Point mutations in a minibinder against bacterial arsenate reductase

The target is bacterial arsenate reductase: MKSLLFVCIHNSARSQMAEAFAKRYGADQFLVYSAGLEPGVLNPSVVQVMAELDIDISAQTCRSVEQHVAQYGAPDIVITVCDEASAERCPHISGAMQLHWGFEDPSAVAGDDAHKLAAARTIRDQIQARVSAWCDEIAAL

The starting binder is: NMIREKVDSLFGNIKNLEDARRVLRELIRIDRHIPVDEELRRDLKFYIKVLKVKIRIEELLRQ

Co-folded model of the target and the binder:
Amino acid sequence: MKSLLFVCIHNSARSQMAEAFAKRYGADQFLVYSAGLEPGVLNPSVVQVMAELDIDISAQTCRSVEQHVAQYGAPDIVITVCDEASAERCPHISGAMQLHWGFEDPSAVAGDDAHKLAAARTIRDQIQARVSAWCDEIAAL
Amino acid sequence: NMIREKVDSLFGNIKNLEDARRVLRELIRIDRHIPVDEELRRDLKFYIKVLKVKIRIEELLRQ
Repeated sequence: MKSLLFVCIHNSARSQMAEAFAKRYGADQFLVYSAGLEPGVLNPSVVQVMAELDIDISAQTCRSVEQHVAQYGAPDIVITVCDEASAERCPHISGAMQLHWGFEDPSAVAGDDAHKLAAARTIRDQIQARVSAWCDEIAAL
Repeated sequence: NMIREKVDSLFGNIKNLEDARRVLRELIRIDRHIPVDEELRRDLKFYIKVLKVKIRIEELLRQ
């Protein structure tokens, strides 16, 4: 079974959501993981919006790409889910195909809690749609 | 292995649809015309599938 690693900057939001959706829609196709370039702290707004879909990520930890490789070995596919400039910082992993699906950073959204939740929900929906479509198309081939 | 090194060198910079189409063409050429071991053959077929899906989804998103 091929391994799939989603990467964003902090592993606090976008890559955590992508991992959760790929586990939901593609668990029979992939061993799914996520990591960050500079691991941070799990985003509470993201935990909340995932819980709205009955997906609990509250126990997830943030880890670096290097920590992931040390524990699990090189992935077969890396998908960067941050901005393009940050994605270029992702270390090259020999034998891994690198792809990029850029999404806005929910942690960078200004405003009160309601604005932050609304933005996180929008980005969640975008990631869900992209991951679901990709898993369905891979399964159909 | 020189062919595996060539294949790996294609993976690092698939930034856009044009890159994905270029890499896909190269992988198909290798799969079709170059003798490779069974492990690399399986990997080639997997990566060809992944690129076809990437291209299909991104073309649909542009419509």

All structures and outcomes here are computed rather than measured, with each effect coming from a comparison of predicted interfaces.

The first step mutates binder tyrosine 47 to glutamate. Set against the parent, meaning the best design so far, its predicted binding is inferior. Tyr47, on helix 3, lies against target Met97, whereas the glutamate variant cannot be placed reliably on the target. A charged carboxylate is probably a poor substitute for an aromatic ring beside a greasy methionine.

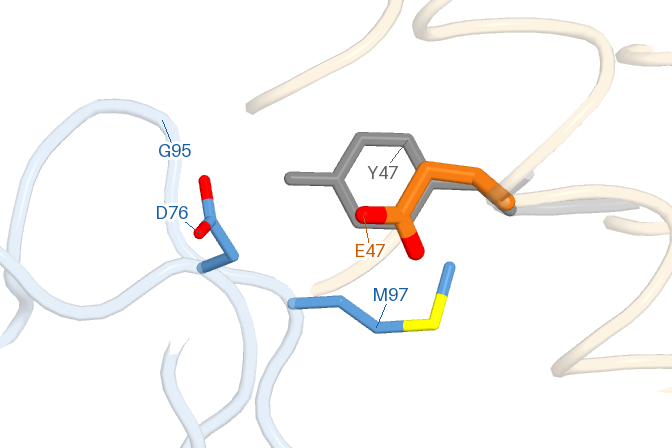
Tyrosine 47 to glutamate, overlaid on the parent's pose, with the old side chain gray, the new one orange, and target Asp76, Gly95 and Met97 blue. Dashes in these pictures mark polar contacts in a single prediction; the text goes by what most predictions agree on, which may be fewer bonds.

The next step is glutamate 58 to alanine, and the computed verdict is detrimental. In the parent, this helix 3 residue forms a salt bridge with target Arg130. Alanine has neither the charge nor the reach to do so, which may be why the variant has no well-defined binding mode.

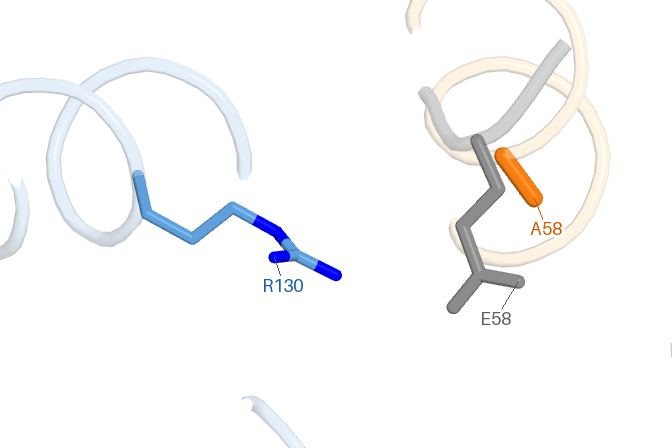
Glutamate 58 to alanine, shown with target Arg130.

When arginine 56 to valine is modeled, the complex is destabilized. Binder Arg56, also on helix 3, rests against target Glu137 and pairs with its charge. With valine the docking becomes uncertain, plausibly because a short, neutral side chain gives up the salt bridge and is also less comfortable in a helix.

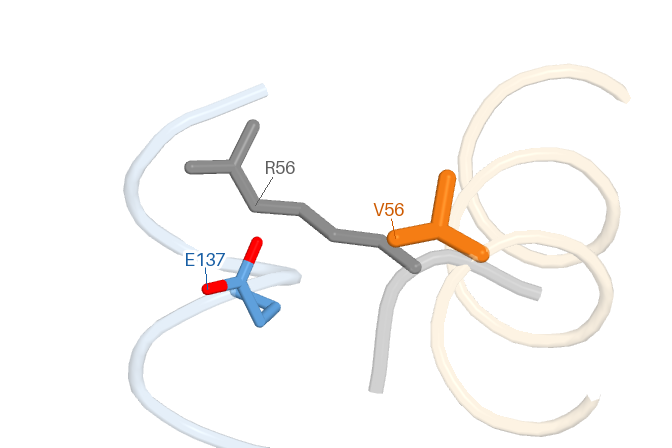
Arginine 56 to valine, shown with target Glu137.

Leucine 61 to arginine is set against the parent, and its predicted binding is indistinguishable. Leu61, near the end of helix 3, touches target Arg130, and the mutation puts a like charge there instead. Binder Ile14 also loses contact with target Met97, as do binder Val53 and Ile57 with target Trp134. These changes look unfavorable, so the contacts don't explain the tie. The starting design remains the parent.

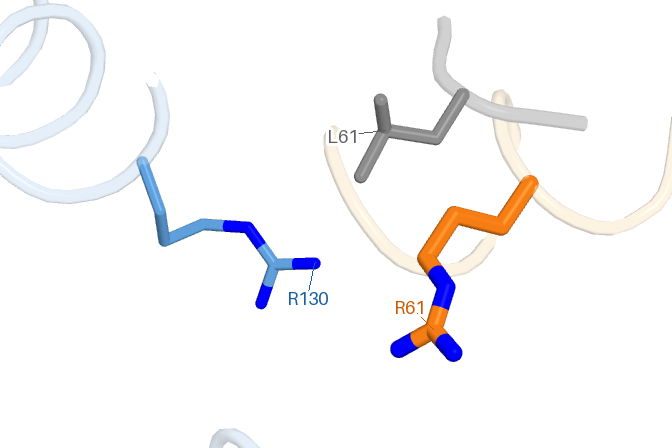
Leucine 61 to arginine, shown with target Arg130.

For leucine 51 to phenylalanine, the modeled effect is detrimental. Leu51 sits on helix 3 against target Met97, and the variant yields no trustworthy arrangement of the two chains. Both residues are hydrophobic, so I would suspect shape: a rigid ring may not fit the space that leucine occupies.

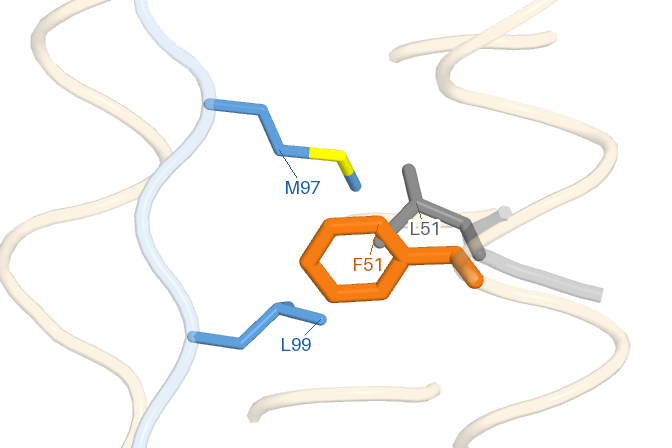
Leucine 51 to phenylalanine, with target Met97 and Leu99.

Modeling valine 50 to aspartate destabilizes the complex. Binder Val50, in the middle of helix 3, nestles against target Ile77 and Ile138. The variant's position is unresolved, but burying aspartate there would strip water from a charge and offer it only hydrocarbon in return, a likely source of the penalty.

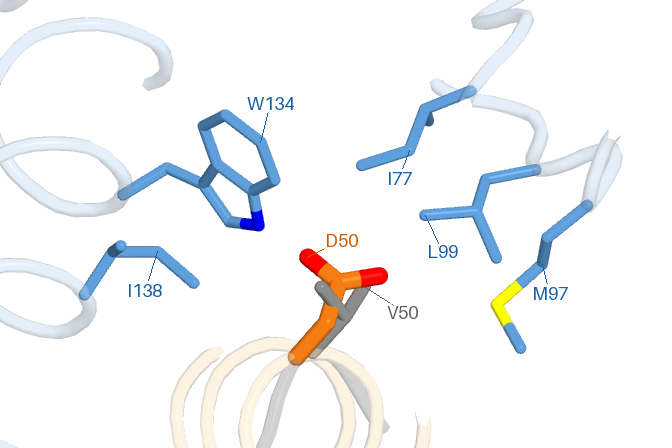
Valine 50 to aspartate, overlaid on the parent's pose, with target Ile77, Met97, Leu99, Trp134 and Ile138.

Valine 50 to leucine, compared with the same parent, has inferior predicted binding. Leucine keeps the nonpolar character that suits target Ile77 and Ile138, yet no convincing complex emerges. Together with the aspartate result, this suggests that the site needs a side chain that is compact as well as hydrophobic.

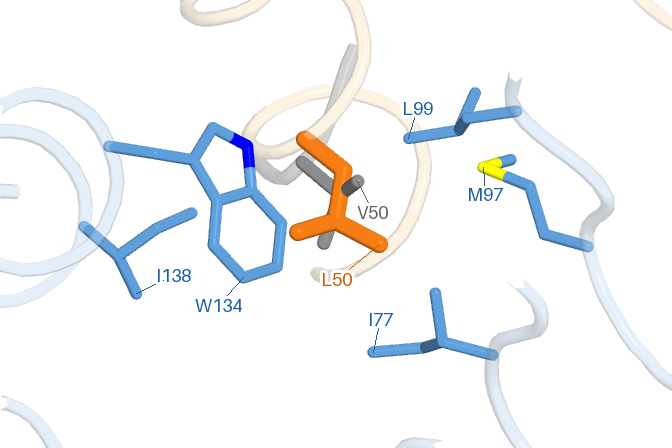
Valine 50 to leucine, with target Ile77, Met97, Leu99, Trp134 and Ile138.

On helix 1, phenylalanine 11 to methionine is computed to be detrimental. Binder Phe11 covers target Gly95, Ala96 and Met97, where a loop runs into a strand. The methionine variant has no dependable placement, perhaps because a flexible chain supports this stretch less firmly than a ring does.

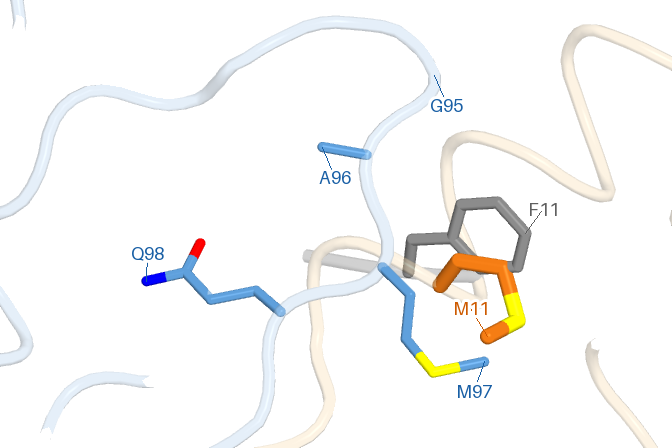
Phenylalanine 11 to methionine, with target Gly95, Ala96, Met97 and Gln98.

With valine 53 to methionine, the modeled complex is destabilized. Val53 points from helix 3 into a patch formed by target Trp134, Glu137, Ile138 and Leu141. The variant is too uncertain to read contacts from, but if valine already fills this space, a longer side chain could push the helix away.

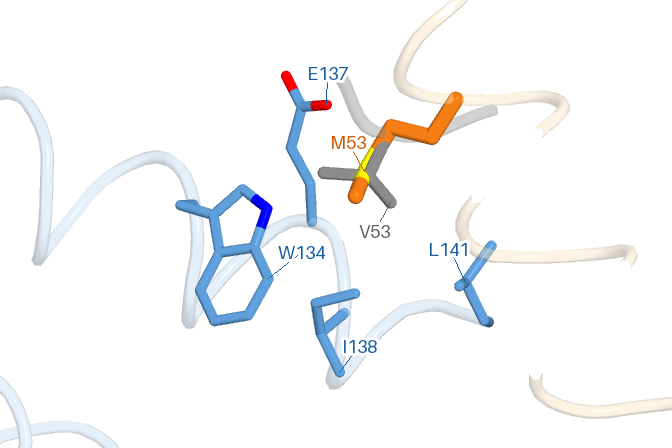
Valine 53 to methionine, with target Trp134, Glu137, Ile138 and Leu141.

Isoleucine 14 to threonine is predicted to bind less well than the parent. Ile14 lies in a binder loop and joins the nonpolar residues gathered around target Met97. Threonine keeps the branching but is smaller and carries a hydroxyl, so it may weaken that cluster. No clear docking is available to check this against.

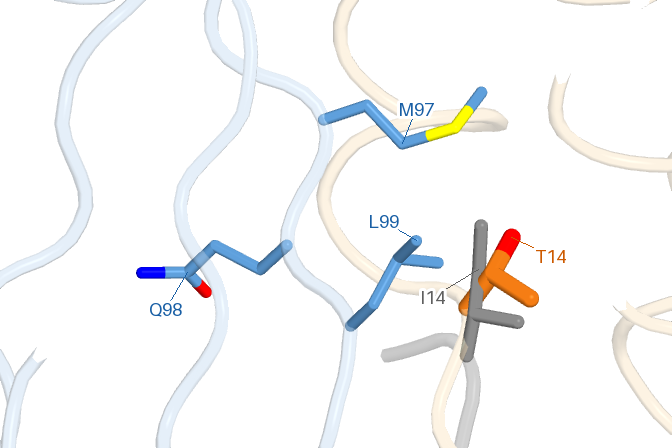
Isoleucine 14 to threonine, overlaid on the parent's pose, with target Met97, Gln98 and Leu99.

The next step takes phenylalanine 46 to tryptophan, and the computed verdict is detrimental. Phe46, early in helix 3, fits against target Lys2, Phe30 and Ile77. Tryptophan is still aromatic, but the prediction no longer settles on a binding mode, which suggests that the larger indole is hard to accommodate.

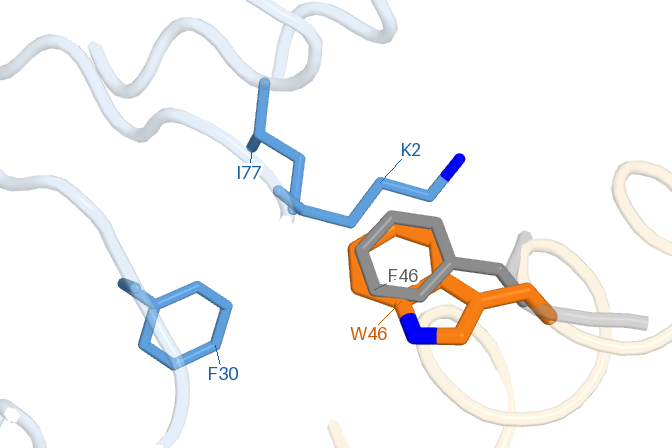
Phenylalanine 46 to tryptophan, with target Lys2, Phe30 and Ile77.

When phenylalanine 11 to isoleucine is modeled, the complex is stabilized. Ile11 keeps the contacts with target Ala96 and Met97 and gives up Gly95, while its backbone now hydrogen bonds to the backbone of target Gln98. Elsewhere, binder Val50 loses touch with target Ile77. Isoleucine is smaller than phenylalanine and less flexible than methionine, so it may pack firmly while helping the main chains meet. This variant becomes the parent.

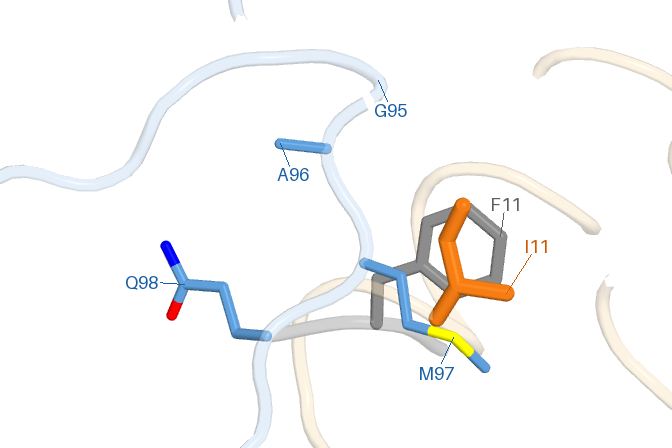
Phenylalanine 11 to isoleucine, with target Gly95, Ala96, Met97 and Gln98.

Tyrosine 47 to isoleucine is set against this new parent, and its predicted binding is far inferior. The ring that lies on target Met97 is gone, and the binder can no longer be positioned with confidence. Since glutamate and isoleucine both lose here, hydrophobicity alone seems insufficient, and the broad face or reach of tyrosine probably matters.

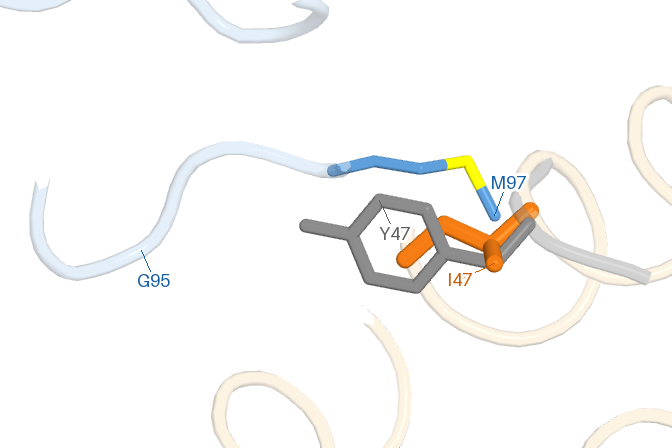
Tyrosine 47 to isoleucine, overlaid on the parent's pose, with target Gly95 and Met97.

For phenylalanine 46 to glutamate, the modeled effect is strongly detrimental. You might expect a carboxylate to pair with target Lys2, but the parent's ring also contacts target Phe30 and Ile77, which offer a charge nothing. The variant gives no credible docking. Read alongside the tryptophan step, this points to a site that suits a nonpolar ring of about phenylalanine's size.

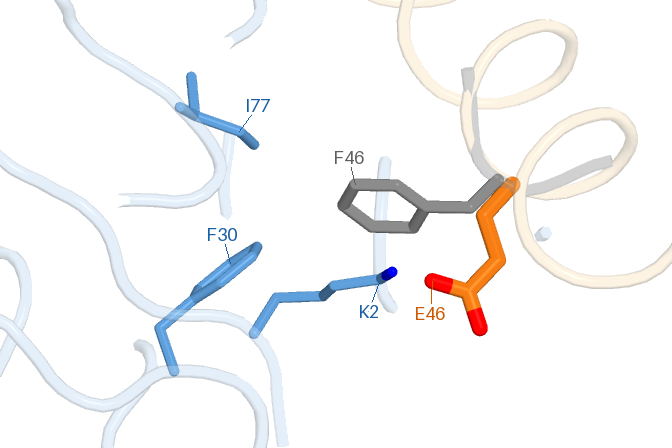
Phenylalanine 46 to glutamate, overlaid on the parent's pose, with target Lys2, Phe30 and Ile77.

Modeling leucine 60 to arginine stabilizes the complex greatly. Leu60, late in helix 3, has no consistent contact with the target, whereas Arg60 forms a salt bridge with target Glu137, already the partner of binder Arg56 one turn away. Binder Lys49 loses its hydrogen bond to the backbone of target Ile138, but turning an idle position into a charge pair apparently outweighs that. The mutation is carried forward alongside Ile11.

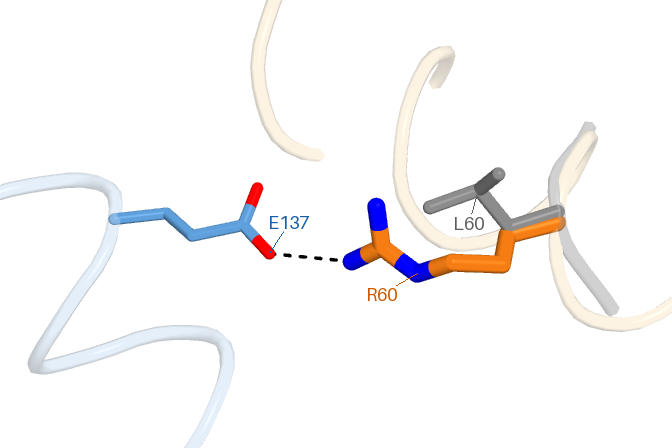
Leucine 60 to arginine, shown with target Glu137.

Lysine 54 to histidine, compared with that updated parent, has superior predicted binding. Lys54, on helix 3, leans on target Leu99 but holds a positive charge near target Arg130. His54 keeps the Leu99 contact and adds a hydrogen bond to target Trp101, while binder Val50 trades target Ile138 for Ile77. Histidine is mostly neutral, so the gain could come from relieved repulsion, the new bond or both. His54 joins the parent.

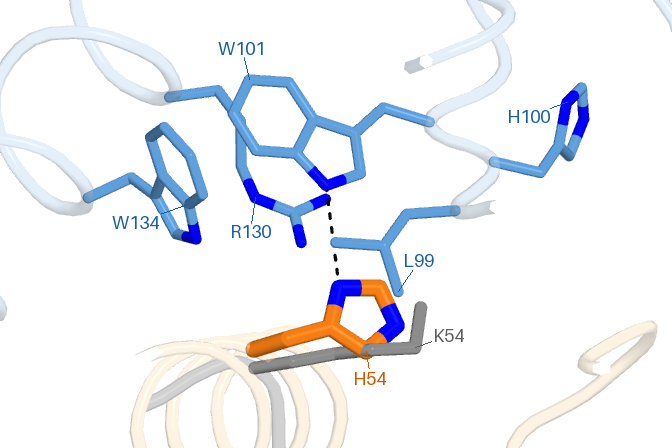
Lysine 54 to histidine, with target Leu99, His100, Trp101, Arg130 and Trp134.

The next step returns isoleucine 11 to phenylalanine, and the computed effect is inconsequential. The ring regains target Gly95, and this time the backbone bond to target Gln98 is present too. Binder Asp8 picks up target Ser94 and swaps its packing against Gly95 for a hydrogen bond to that residue's backbone. Binder Tyr47 bonds to the backbone of target Asp76, and binder Val50 loses target Met97. Isoleucine's earlier advantage therefore seems to depend on the surrounding sequence. The parent keeps Ile11.

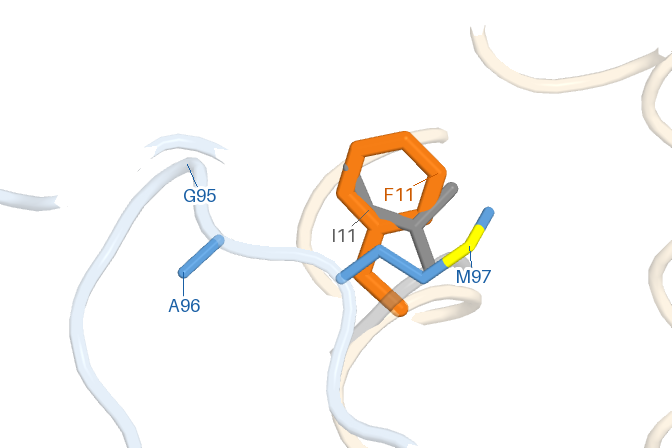
Isoleucine 11 to phenylalanine, with target Gly95, Ala96 and Met97.

When aspartate 43 to tryptophan is modeled, the stability of the complex is essentially unaffected. Asp43, early in helix 3, forms a salt bridge with target Lys2. Trp43 instead lies against target Lys2 and Asp76, and binder His54 gains a hydrogen bond to target Arg130. The new contacts may roughly repay the lost charge pair, and the parent keeps Asp43.

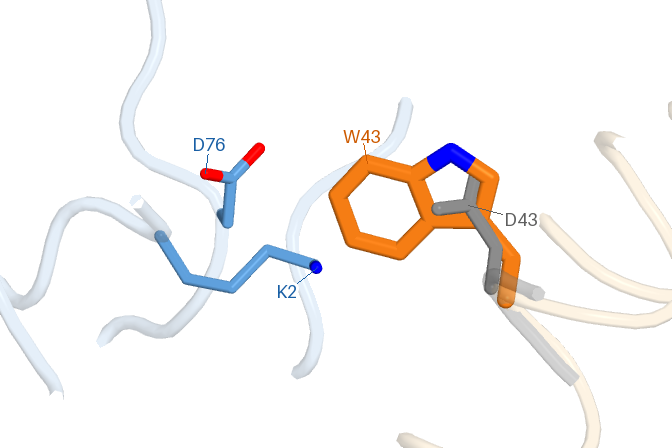
Aspartate 43 to tryptophan, with target Lys2 and Asp76.

The best design of the series combines phenylalanine 11 to isoleucine, leucine 60 to arginine and lysine 54 to histidine. Its interface is confidently modeled, and its predicted binding ranks far above that of the start.

Its sequence is: NMIREKVDSLIGNIKNLEDARRVLRELIRIDRHIPVDEELRRDLKFYIKVLKVHIRIEERLRQ

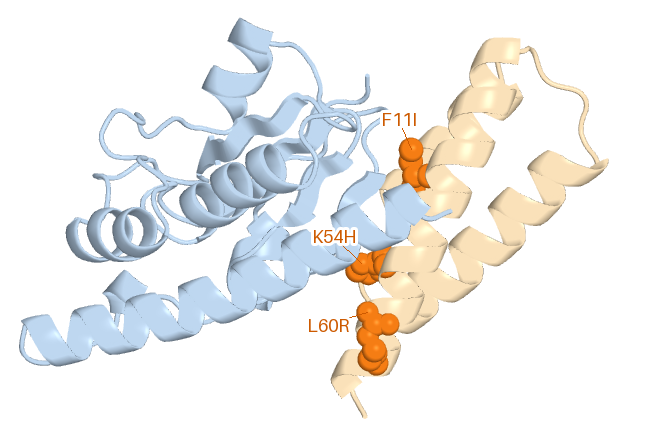
The whole final complex, with the target pale blue, the binder pale orange, and the side chains that differ from the start as orange spheres.

For this target, the predictions favor a helix with a closely fitted nonpolar face. On the binder, that means phenylalanine at 46 against target Lys2, Phe30 and Ile77, and compact valines at 50 and 53 against the patch around target Ile77, Trp134 and Ile138. Binder Tyr47 and Leu51 cover target Met97, helped by isoleucine or phenylalanine at 11, whose backbone can bond to target Gln98. Position 14 does better with isoleucine than with threonine. Binder Ile57 also lies along the target helix from Arg130 to Glu137, though no step tests it.

Around that core, the predictions favor complementary polar groups: arginines at binder positions 56 and 60 for target Glu137, glutamate at 58 for target Arg130, and histidine at 54 for target Trp101. Binder positions 43 and 61 look more forgiving, although each is tested with only one substitution. The changes to avoid, on these predictions, are acidic residues at 46, 47 or 50, larger side chains at 46, 50, 51 or 53, methionine at 11, loss of the ring at 47, and removal of the salt bridges to target Arg130 and Glu137.